User: I have two sequences and want to learn what makes the second a better partner for the first.
Target, a zinc ribbon domain-containing protein from Eubacteriales: MKFIARKPVVRTEVYRKYGFTYVEHKPCYCPRCNHVLNAGPNFQPKYCSECGQKIDFSEVKWEEEKILEHAGRRLANE
Starting minibinder, 73 residues: GPGALTKEDVEIGAEIFREMRKQGLSTAEIVKIFKKFFRENVKEVKKTFSKNQLRSYKRDFPRLLKLILKKVS

Structure prediction before any mutation:
Amino acid sequence: MKFIARKPVVRTEVYRKYGFTYVEHKPCYCPRCNHVLNAGPNFQPKYCSECGQKIDFSEVKWEEEKILEHAGRRLANE
Amino acid sequence: GPGALTKEDVEIGAEIFREMRKQGLSTAEIVKIFKKFFRENVKEVKKTFSKNQLRSYKRDFPRLLKLILKKVS
């Protein structure tokens, strides 16, 4: 079953970049073992590094990280 | 890519740096604080960063500090 390609699980998550900027990003996770995949628009691994599940990235939309507005600061990134 | 160092990161960091300097902190004190908060932040982001993303993030932080210091000089 792991040699049949499966699509990654993409989640919308927020992290605090360098401790001072709230950023929305969409990491990809292995559908079999839920390990985070080292994947982006310029690199898509064929297999999960933890469990060997073959991954099909063909339908993933590669969006840039989105800076969320934080207190007292205008964020103009689009 | 995700977590990559951007121009906006430097601008935000410089603004925070200037505010801390207005409050009377020295450059050395501000740098120590930025480094301390980054160490705690690494523990937080490793939950959603791959090993390669985390490695790049750690490598990019000294670059961020350098660019901030240049911008606020």
Where do they meet?

Expert: Mostly along the target's strand from E13 to K17, the turn at Y18 and G19, and F20 just beyond, with H25, N38, E65 and I67 around the edges. Binder residues L5, F38, N41, Y57, F61 and L64 gather around target Y18. Binder D9 and E44 form salt bridges with target K17 and R16, F49 lies against Y15 and H25, and S50 hydrogen-bonds to N38. Every structure and binding outcome we discuss is computed, not measured.

User: Round one is A14I+L25K. A14 is in helix 1 and L25 in the loop after it, and neither has a steady target contact. Does the change undermine what the baseline, here the starting design, already does well?

Expert: No, it is predicted to keep pace, and the baseline stays as it was. I14 and K25 make no steady contact either, which probably explains the small effect.

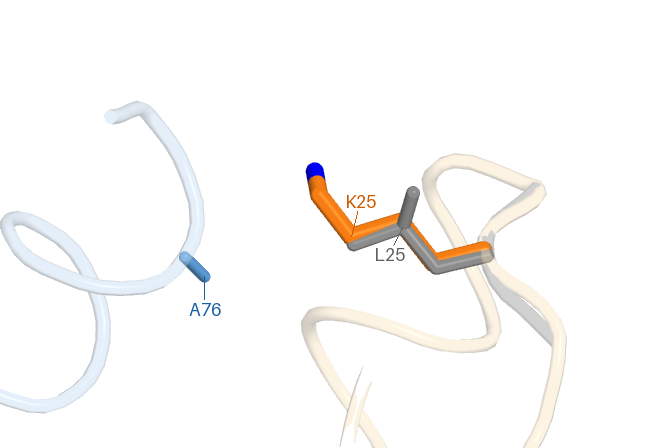
L25K near target A76, with the old side chain gray, the new one orange and the target blue; the old binder is laid onto the new pose. The close-ups each come from a single predicted structure, whose polar contacts are dashed; a bond that most other predictions lack is treated as absent in the text.

User: Next, I16H+F38L+L64V. I16 in helix 1 sits against target F20, while F38 in helix 2 and L64 in helix 3 sit against Y18. How does this variant compare with the baseline in affinity?

Expert: It is predicted to fall far short, so the baseline stands. H16 keeps F20 and adds a hydrogen bond to its backbone, and V64 keeps Y18, but L38 loses Y18. That lost aromatic contact may matter, though three changes came together.

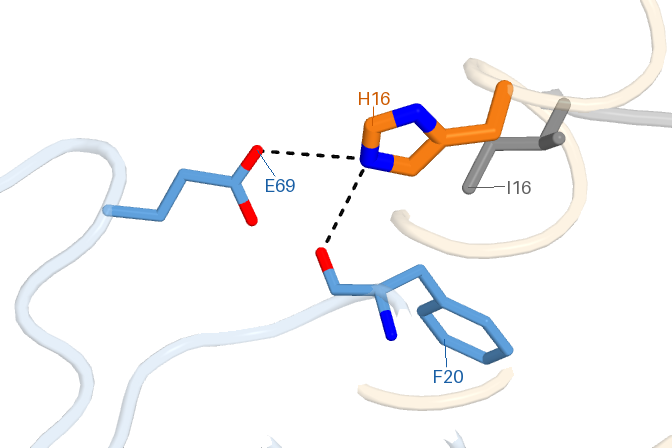
I16H beside target F20 and E69.

User: Now N41K. From helix 2, the N41 side chain hydrogen-bonds to the backbone of target R16 and Y18 and rests against Y18 and G19. A colleague thinks K41 binds more poorly. Is that true?

Expert: Yes, the prediction agrees, and by a large margin; N41 stays. The model gives K41 no reliable placement, so its contacts can't be read. A long, charged side chain probably suits this spot badly.

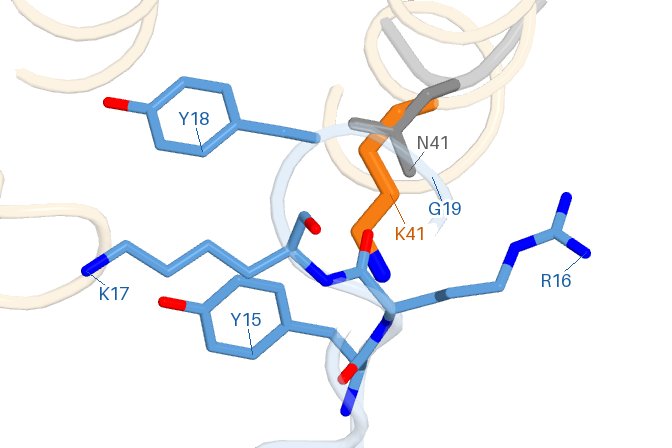
N41K near target Y15, R16, K17, Y18 and G19, laid onto the earlier design's pose.

User: Then A4G+I12L+E44R. A4's backbone hydrogen-bonds to target K17, I12 in helix 1 touches F20 and T21, and E44 in helix 2 has its salt bridge with R16. Is it correct to say this outperforms the baseline?

Expert: No, the predicted performance is on par, and nothing carries forward. G4 keeps the backbone bond, and L12 shifts to T21 and H70. R44 has no steady contact, as expected when two positive charges face each other. New contacts from binder F34 to F20 and F37 to L75 may offset that loss.

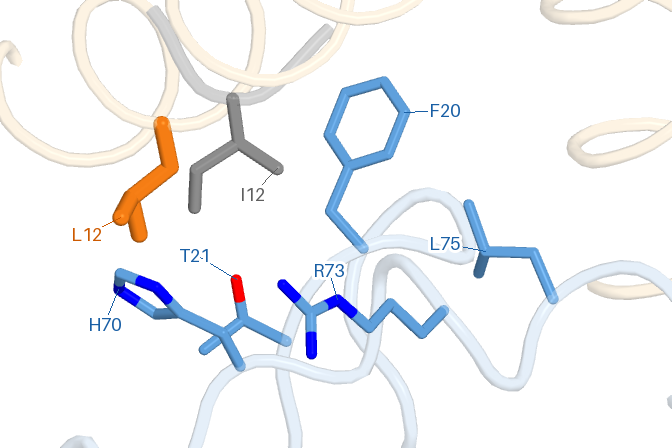
I12L near target F20, T21, H70, R73 and L75.

User: How does E15N+Y57E stack up? E15 in helix 1 only grazes target R73, while Y57 in helix 3 lies against Y18 and hydrogen-bonds to its backbone.

Expert: Plainly behind the baseline, by prediction, so both changes are dropped. N15 touches nothing steadily. E57 still lies against Y18 but loses the hydrogen bond, and a charged group is probably a poor neighbor for that ring. The pair can't be separated.

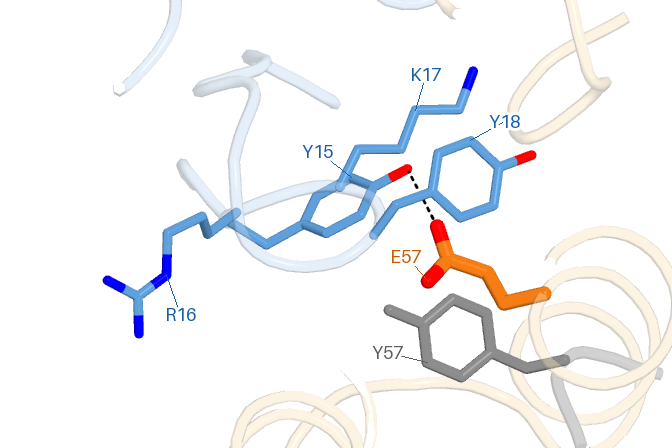
Y57E near target Y15, R16, K17 and Y18.

User: Does L5A+L64N undermine what the baseline does well? L5, in the loop before helix 1, and L64 both rest against target Y18.

Expert: Yes, severely, according to the prediction, and the baseline is kept. Neither new residue can be placed with confidence. The likely reason is lost greasy surface around Y18, through a smaller side chain at 5 and a polar one at 64, but the shares are unknown.

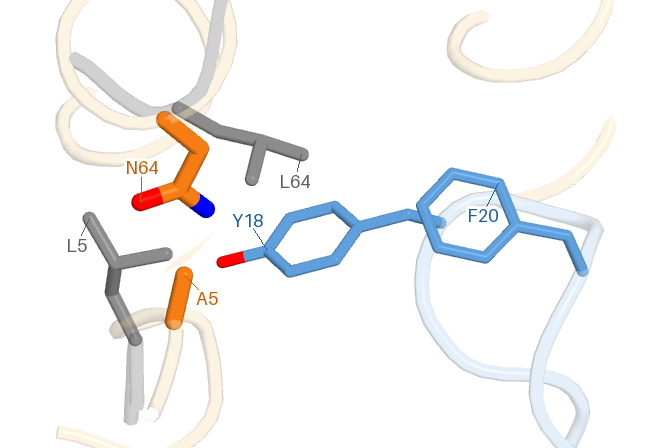
L5A and L64N near target Y18 and F20, laid onto the earlier design's pose.

User: And E44Q+Y57V+F61M? E44 has the salt bridge with target R16, Y57 has its packing and hydrogen bond at Y18, and F61 in helix 3 also meets Y18. How does its affinity compare?

Expert: It is predicted to match the baseline closely, so the baseline doesn't move. Q44 touches Y15 and hydrogen-bonds to the backbone of R16, M61 stays on Y18, and V57 loses steady contact. An uncharged polar group can apparently still serve at 44, while binder F34 gains F20 and may help compensate.

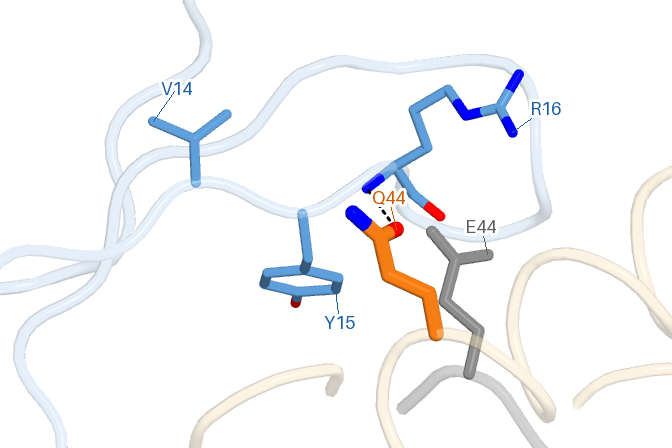
E44Q near target V14, Y15 and R16.

User: Next is R63K, in helix 3, where R63 has no steady target contact. My colleague expects poorer binding. Is that right?

Expert: No, predicted binding is comparable, and R63 stays. K63 has the same charge and also touches nothing steadily, so little should change.

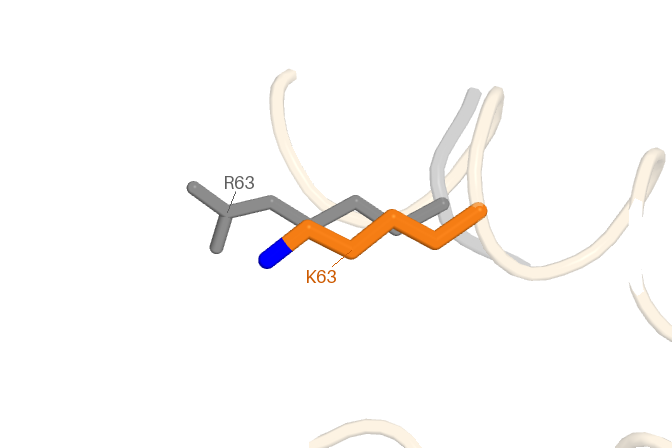
R63K, with no target residue close enough to be drawn.

User: Is it correct that L5D+E15F+F61H outperforms the baseline? L5 and F61 both meet target Y18, and E15 only grazes R73.

Expert: Incorrect; it is predicted to do far worse, and none of it is kept. No new side chain has a dependable position. D5 puts a charge where a greasy residue met an aromatic ring, a likely problem, but the three changes can't be told apart.

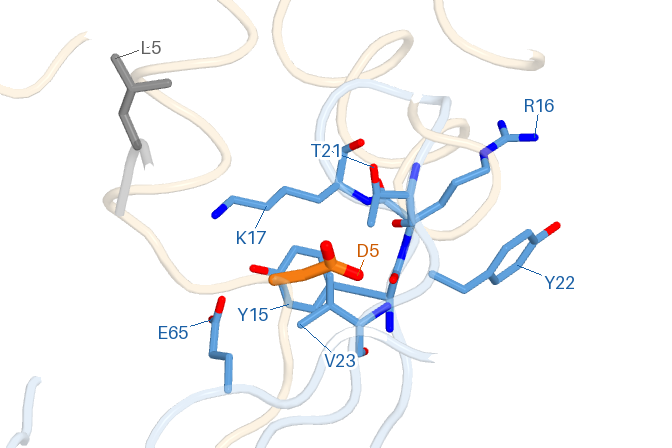
L5D near target Y15, R16, K17, T21, Y22, V23 and E65, laid onto the earlier design's pose.

User: How does T48R stack up? T48, near the end of helix 2, rests against target E13.

Expert: It is predicted to be plainly ahead, and R48 joins the baseline. R48 forms a salt bridge with E13 and hydrogen-bonds to the backbone of V14. Opposite charges meeting is the likely reason, and as the only change, it earns the credit.

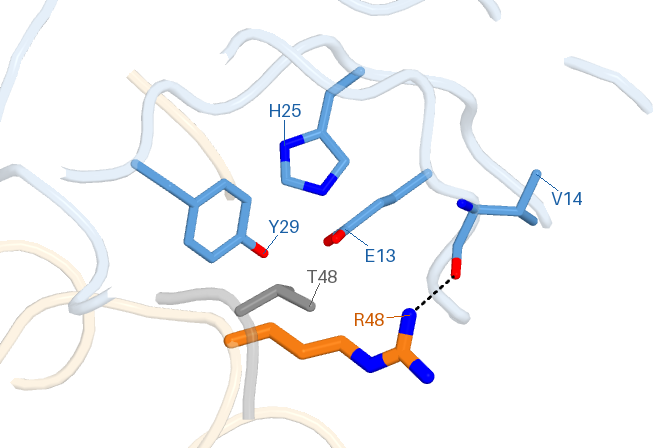
T48R near target E13, V14, H25 and Y29.

User: With R48 in place, does N41S+R48T undermine the baseline? N41 hydrogen-bonds to the backbone of target R16 and Y18 and touches Y18 and G19; R48 has the contacts you just described.

Expert: No, it is predicted to keep pace, and the baseline retains N41 and R48. S41 keeps the bond to R16's backbone and the contact with Y18. T48 merely skims E13 and its neighbors. Binder E44 gains Y15 and the R16 backbone, which may make up the difference.

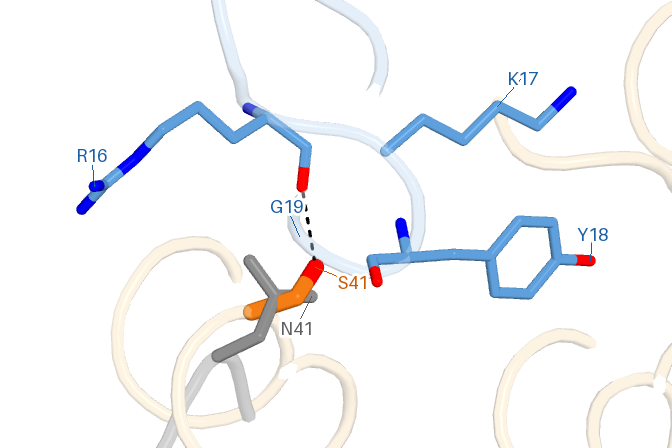
N41S near target R16, K17, Y18 and G19.

User: Now F37P+K47R+R48T, all in helix 2. F37 and K47 have no steady target contact, and R48 holds E13 and the V14 backbone. How does the affinity compare?

Expert: It is predicted to be plainly stronger than the baseline, which now carries P37, R47 and T48. R47 takes over the salt bridge with E13, and T48 rests against the same residue. Binder N52 also gains a hydrogen bond to N38. Keeping a positive charge near E13 probably helps, but P37 touches nothing steadily and the three shares are unknown.

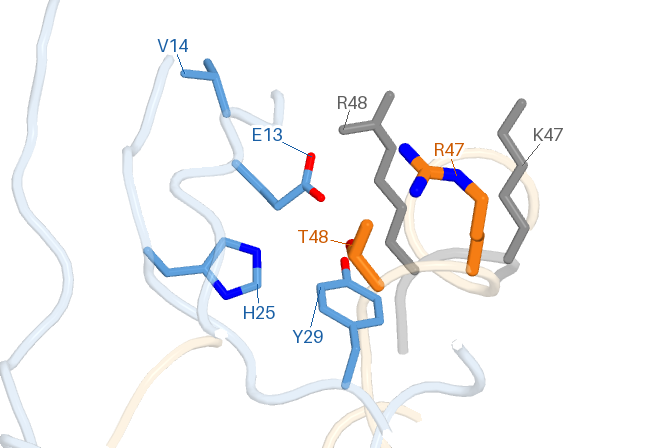
R48T and K47R near target E13, V14, H25 and Y29.

User: Then N41S+D60E. In this baseline N41 keeps only its hydrogen bond to the backbone of target R16, and D60 in helix 3 grazes Y18. Does it bind more poorly, as my colleague thinks?

Expert: No, it is predicted to bind plainly more strongly, so S41 and E60 join the baseline. S41 makes the same bond, and E60 still only grazes Y18. Elsewhere, P37 gains G19 and the G3 backbone gains a bond to Y18, but R47 loses its salt bridge with E13. The contacts don't clearly explain the gain, nor show which change matters.

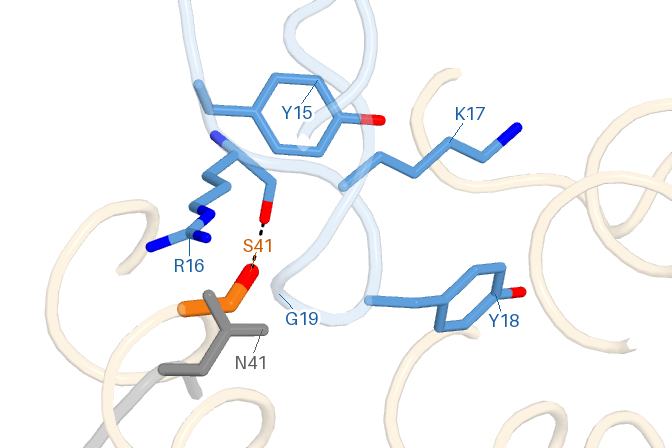
N41S near target Y15, R16, K17, Y18 and G19.

User: Is it correct that P37A+S41N outperforms this baseline? P37 touches target G19, and S41 bonds to the R16 backbone.

Expert: Incorrect; the prediction puts it far behind, and P37 and S41 stay. A37 loses G19, yet N41 bonds to the backbone of both R16 and Y18 and touches Y18 and G19, and R47 recovers its salt bridge. Those gains should look favorable, so the contacts leave the size of the drop unexplained.

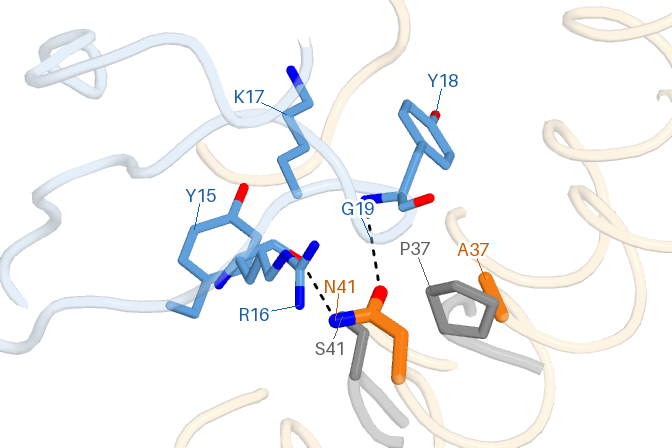
S41N and P37A near target Y15, R16, K17, Y18 and G19.

User: How does L5Y stack up on its own? L5 still rests against target Y18.

Expert: Far behind, by prediction, so L5 remains. Y5 has no reliable placement. A bulkier, partly polar side chain probably doesn't fit where leucine does.

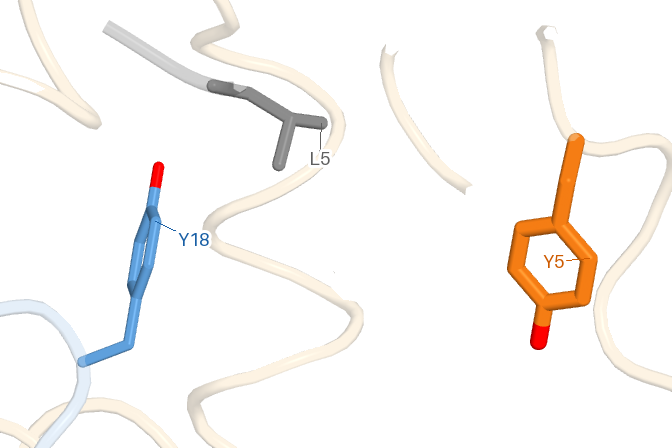
L5Y near target Y18, laid onto the earlier design's pose.

User: Does P2N+F49L undermine the baseline? P2, near the start of the chain, touches target H25, and F49, just after helix 2, touches Y15 and H25.

Expert: Yes, badly, the prediction says, and both old residues stay. N2 touches H25 and hydrogen-bonds to it, but L49 loses Y15 and only skims H25 and V36. Less aromatic surface at 49 is a plausible cause, though the changes came as a pair.

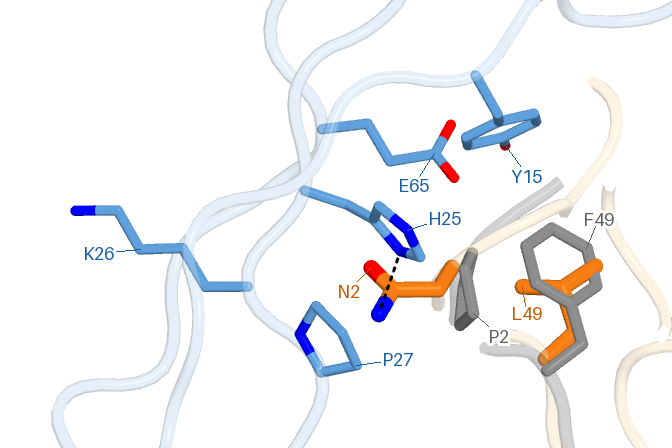
P2N and F49L near target Y15, H25, K26, P27 and E65.

User: What about E15P+S50D? E15 grazes target G72, and S50, in the loop after helix 2, touches N38 and hydrogen-bonds to it. How does it compare?

Expert: It is predicted to match the baseline closely, so neither change is adopted. P15 has no steady contact. D50 moves to A39 and F43 and hydrogen-bonds to the backbone of G40, so another polar residue seems able to find partners here.

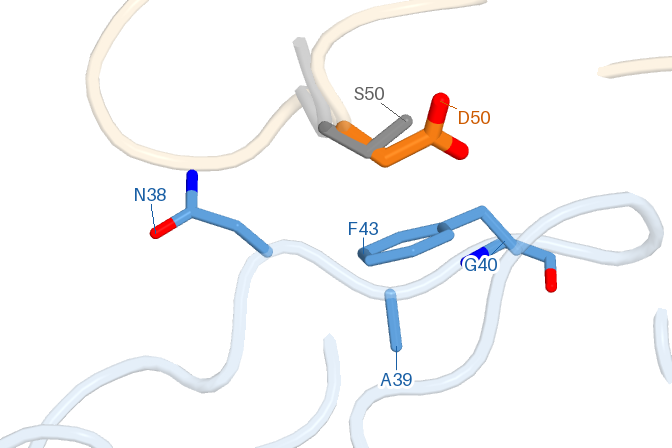
S50D near target N38, A39, G40 and F43, with the old binder laid onto the new pose.

User: And I12E+S41D+T48W? I12 touches target F20 and H70, S41 bonds to the R16 backbone, and T48 rests against E13. My colleague expects poorer binding.

Expert: Your colleague is right, by a large predicted margin, and the baseline is unchanged. None of the three can be placed reliably. A charge at 12, where a greasy side chain met F20, is probably unfavorable, but the blame can't be divided.

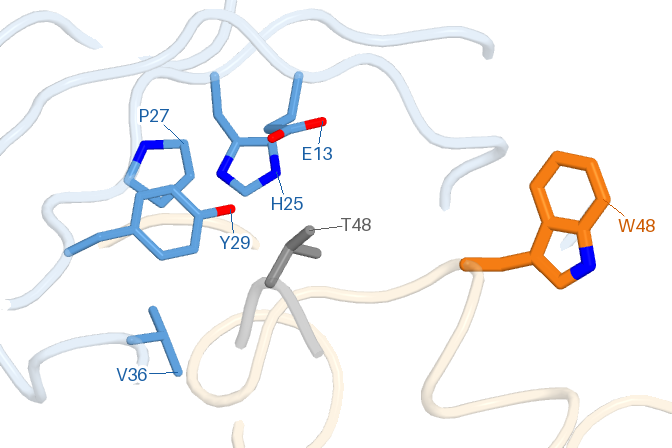
T48W near target E13, H25, P27, Y29 and V36, laid onto the earlier design's pose.

User: So which design comes out best?

Expert: The baseline set by N41S+D60E. It differs from the start by F37P+N41S+K47R+D60E and is predicted to bind far more strongly, though whether it really binds is unknown.
Final design: GPGALTKEDVEIGAEIFREMRKQGLSTAEIVKIFKKPFRESVKEVKRTFSKNQLRSYKREFPRLLKLILKKVS

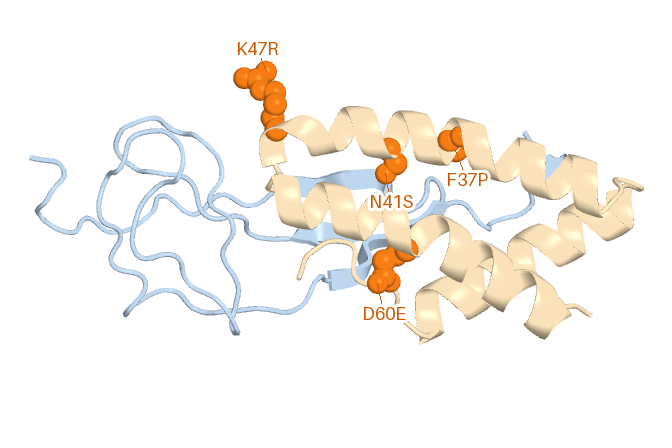
The whole final complex, target pale blue and binder pale orange, with the side chains that differ from the start as orange spheres.

User: What does this target want from a binder?

Expert: The predictions favor a greasy cluster around target Y18 and F20. Leucine at 5 is the clearest need: tyrosine alone fails there, and alanine and aspartate fail in combinations. I12, I16, F38 and L64 belong to the same surface. Leucine at 12 is tolerated, but the poor results with polar or smaller residues at these positions all came from combined changes. F49 seems worth keeping against Y15 and H25, with the same caution.

Position 41 favors a small, uncharged polar side chain that reaches the R16 backbone. Lysine fails alone, aspartate fails in company, and serine's edge over asparagine appears only in joint changes. Near E13, a positive charge helps: arginine at 48 does so by itself, and arginine at 47 arrives within a winning trio, although its salt bridge comes and goes. Proline at 37 is favored, but never tested alone.

Other polar contacts look more forgiving. E44 can become glutamine or arginine, and S50 aspartate, without a clear predicted loss in the combinations tried. Y57 tolerates valine in one combination, while glutamate appears in a weaker one. Above all, avoid putting charge into the greasy cluster, and don't judge a change by its number of contacts: P37A+S41N gains several and is still predicted to be far worse.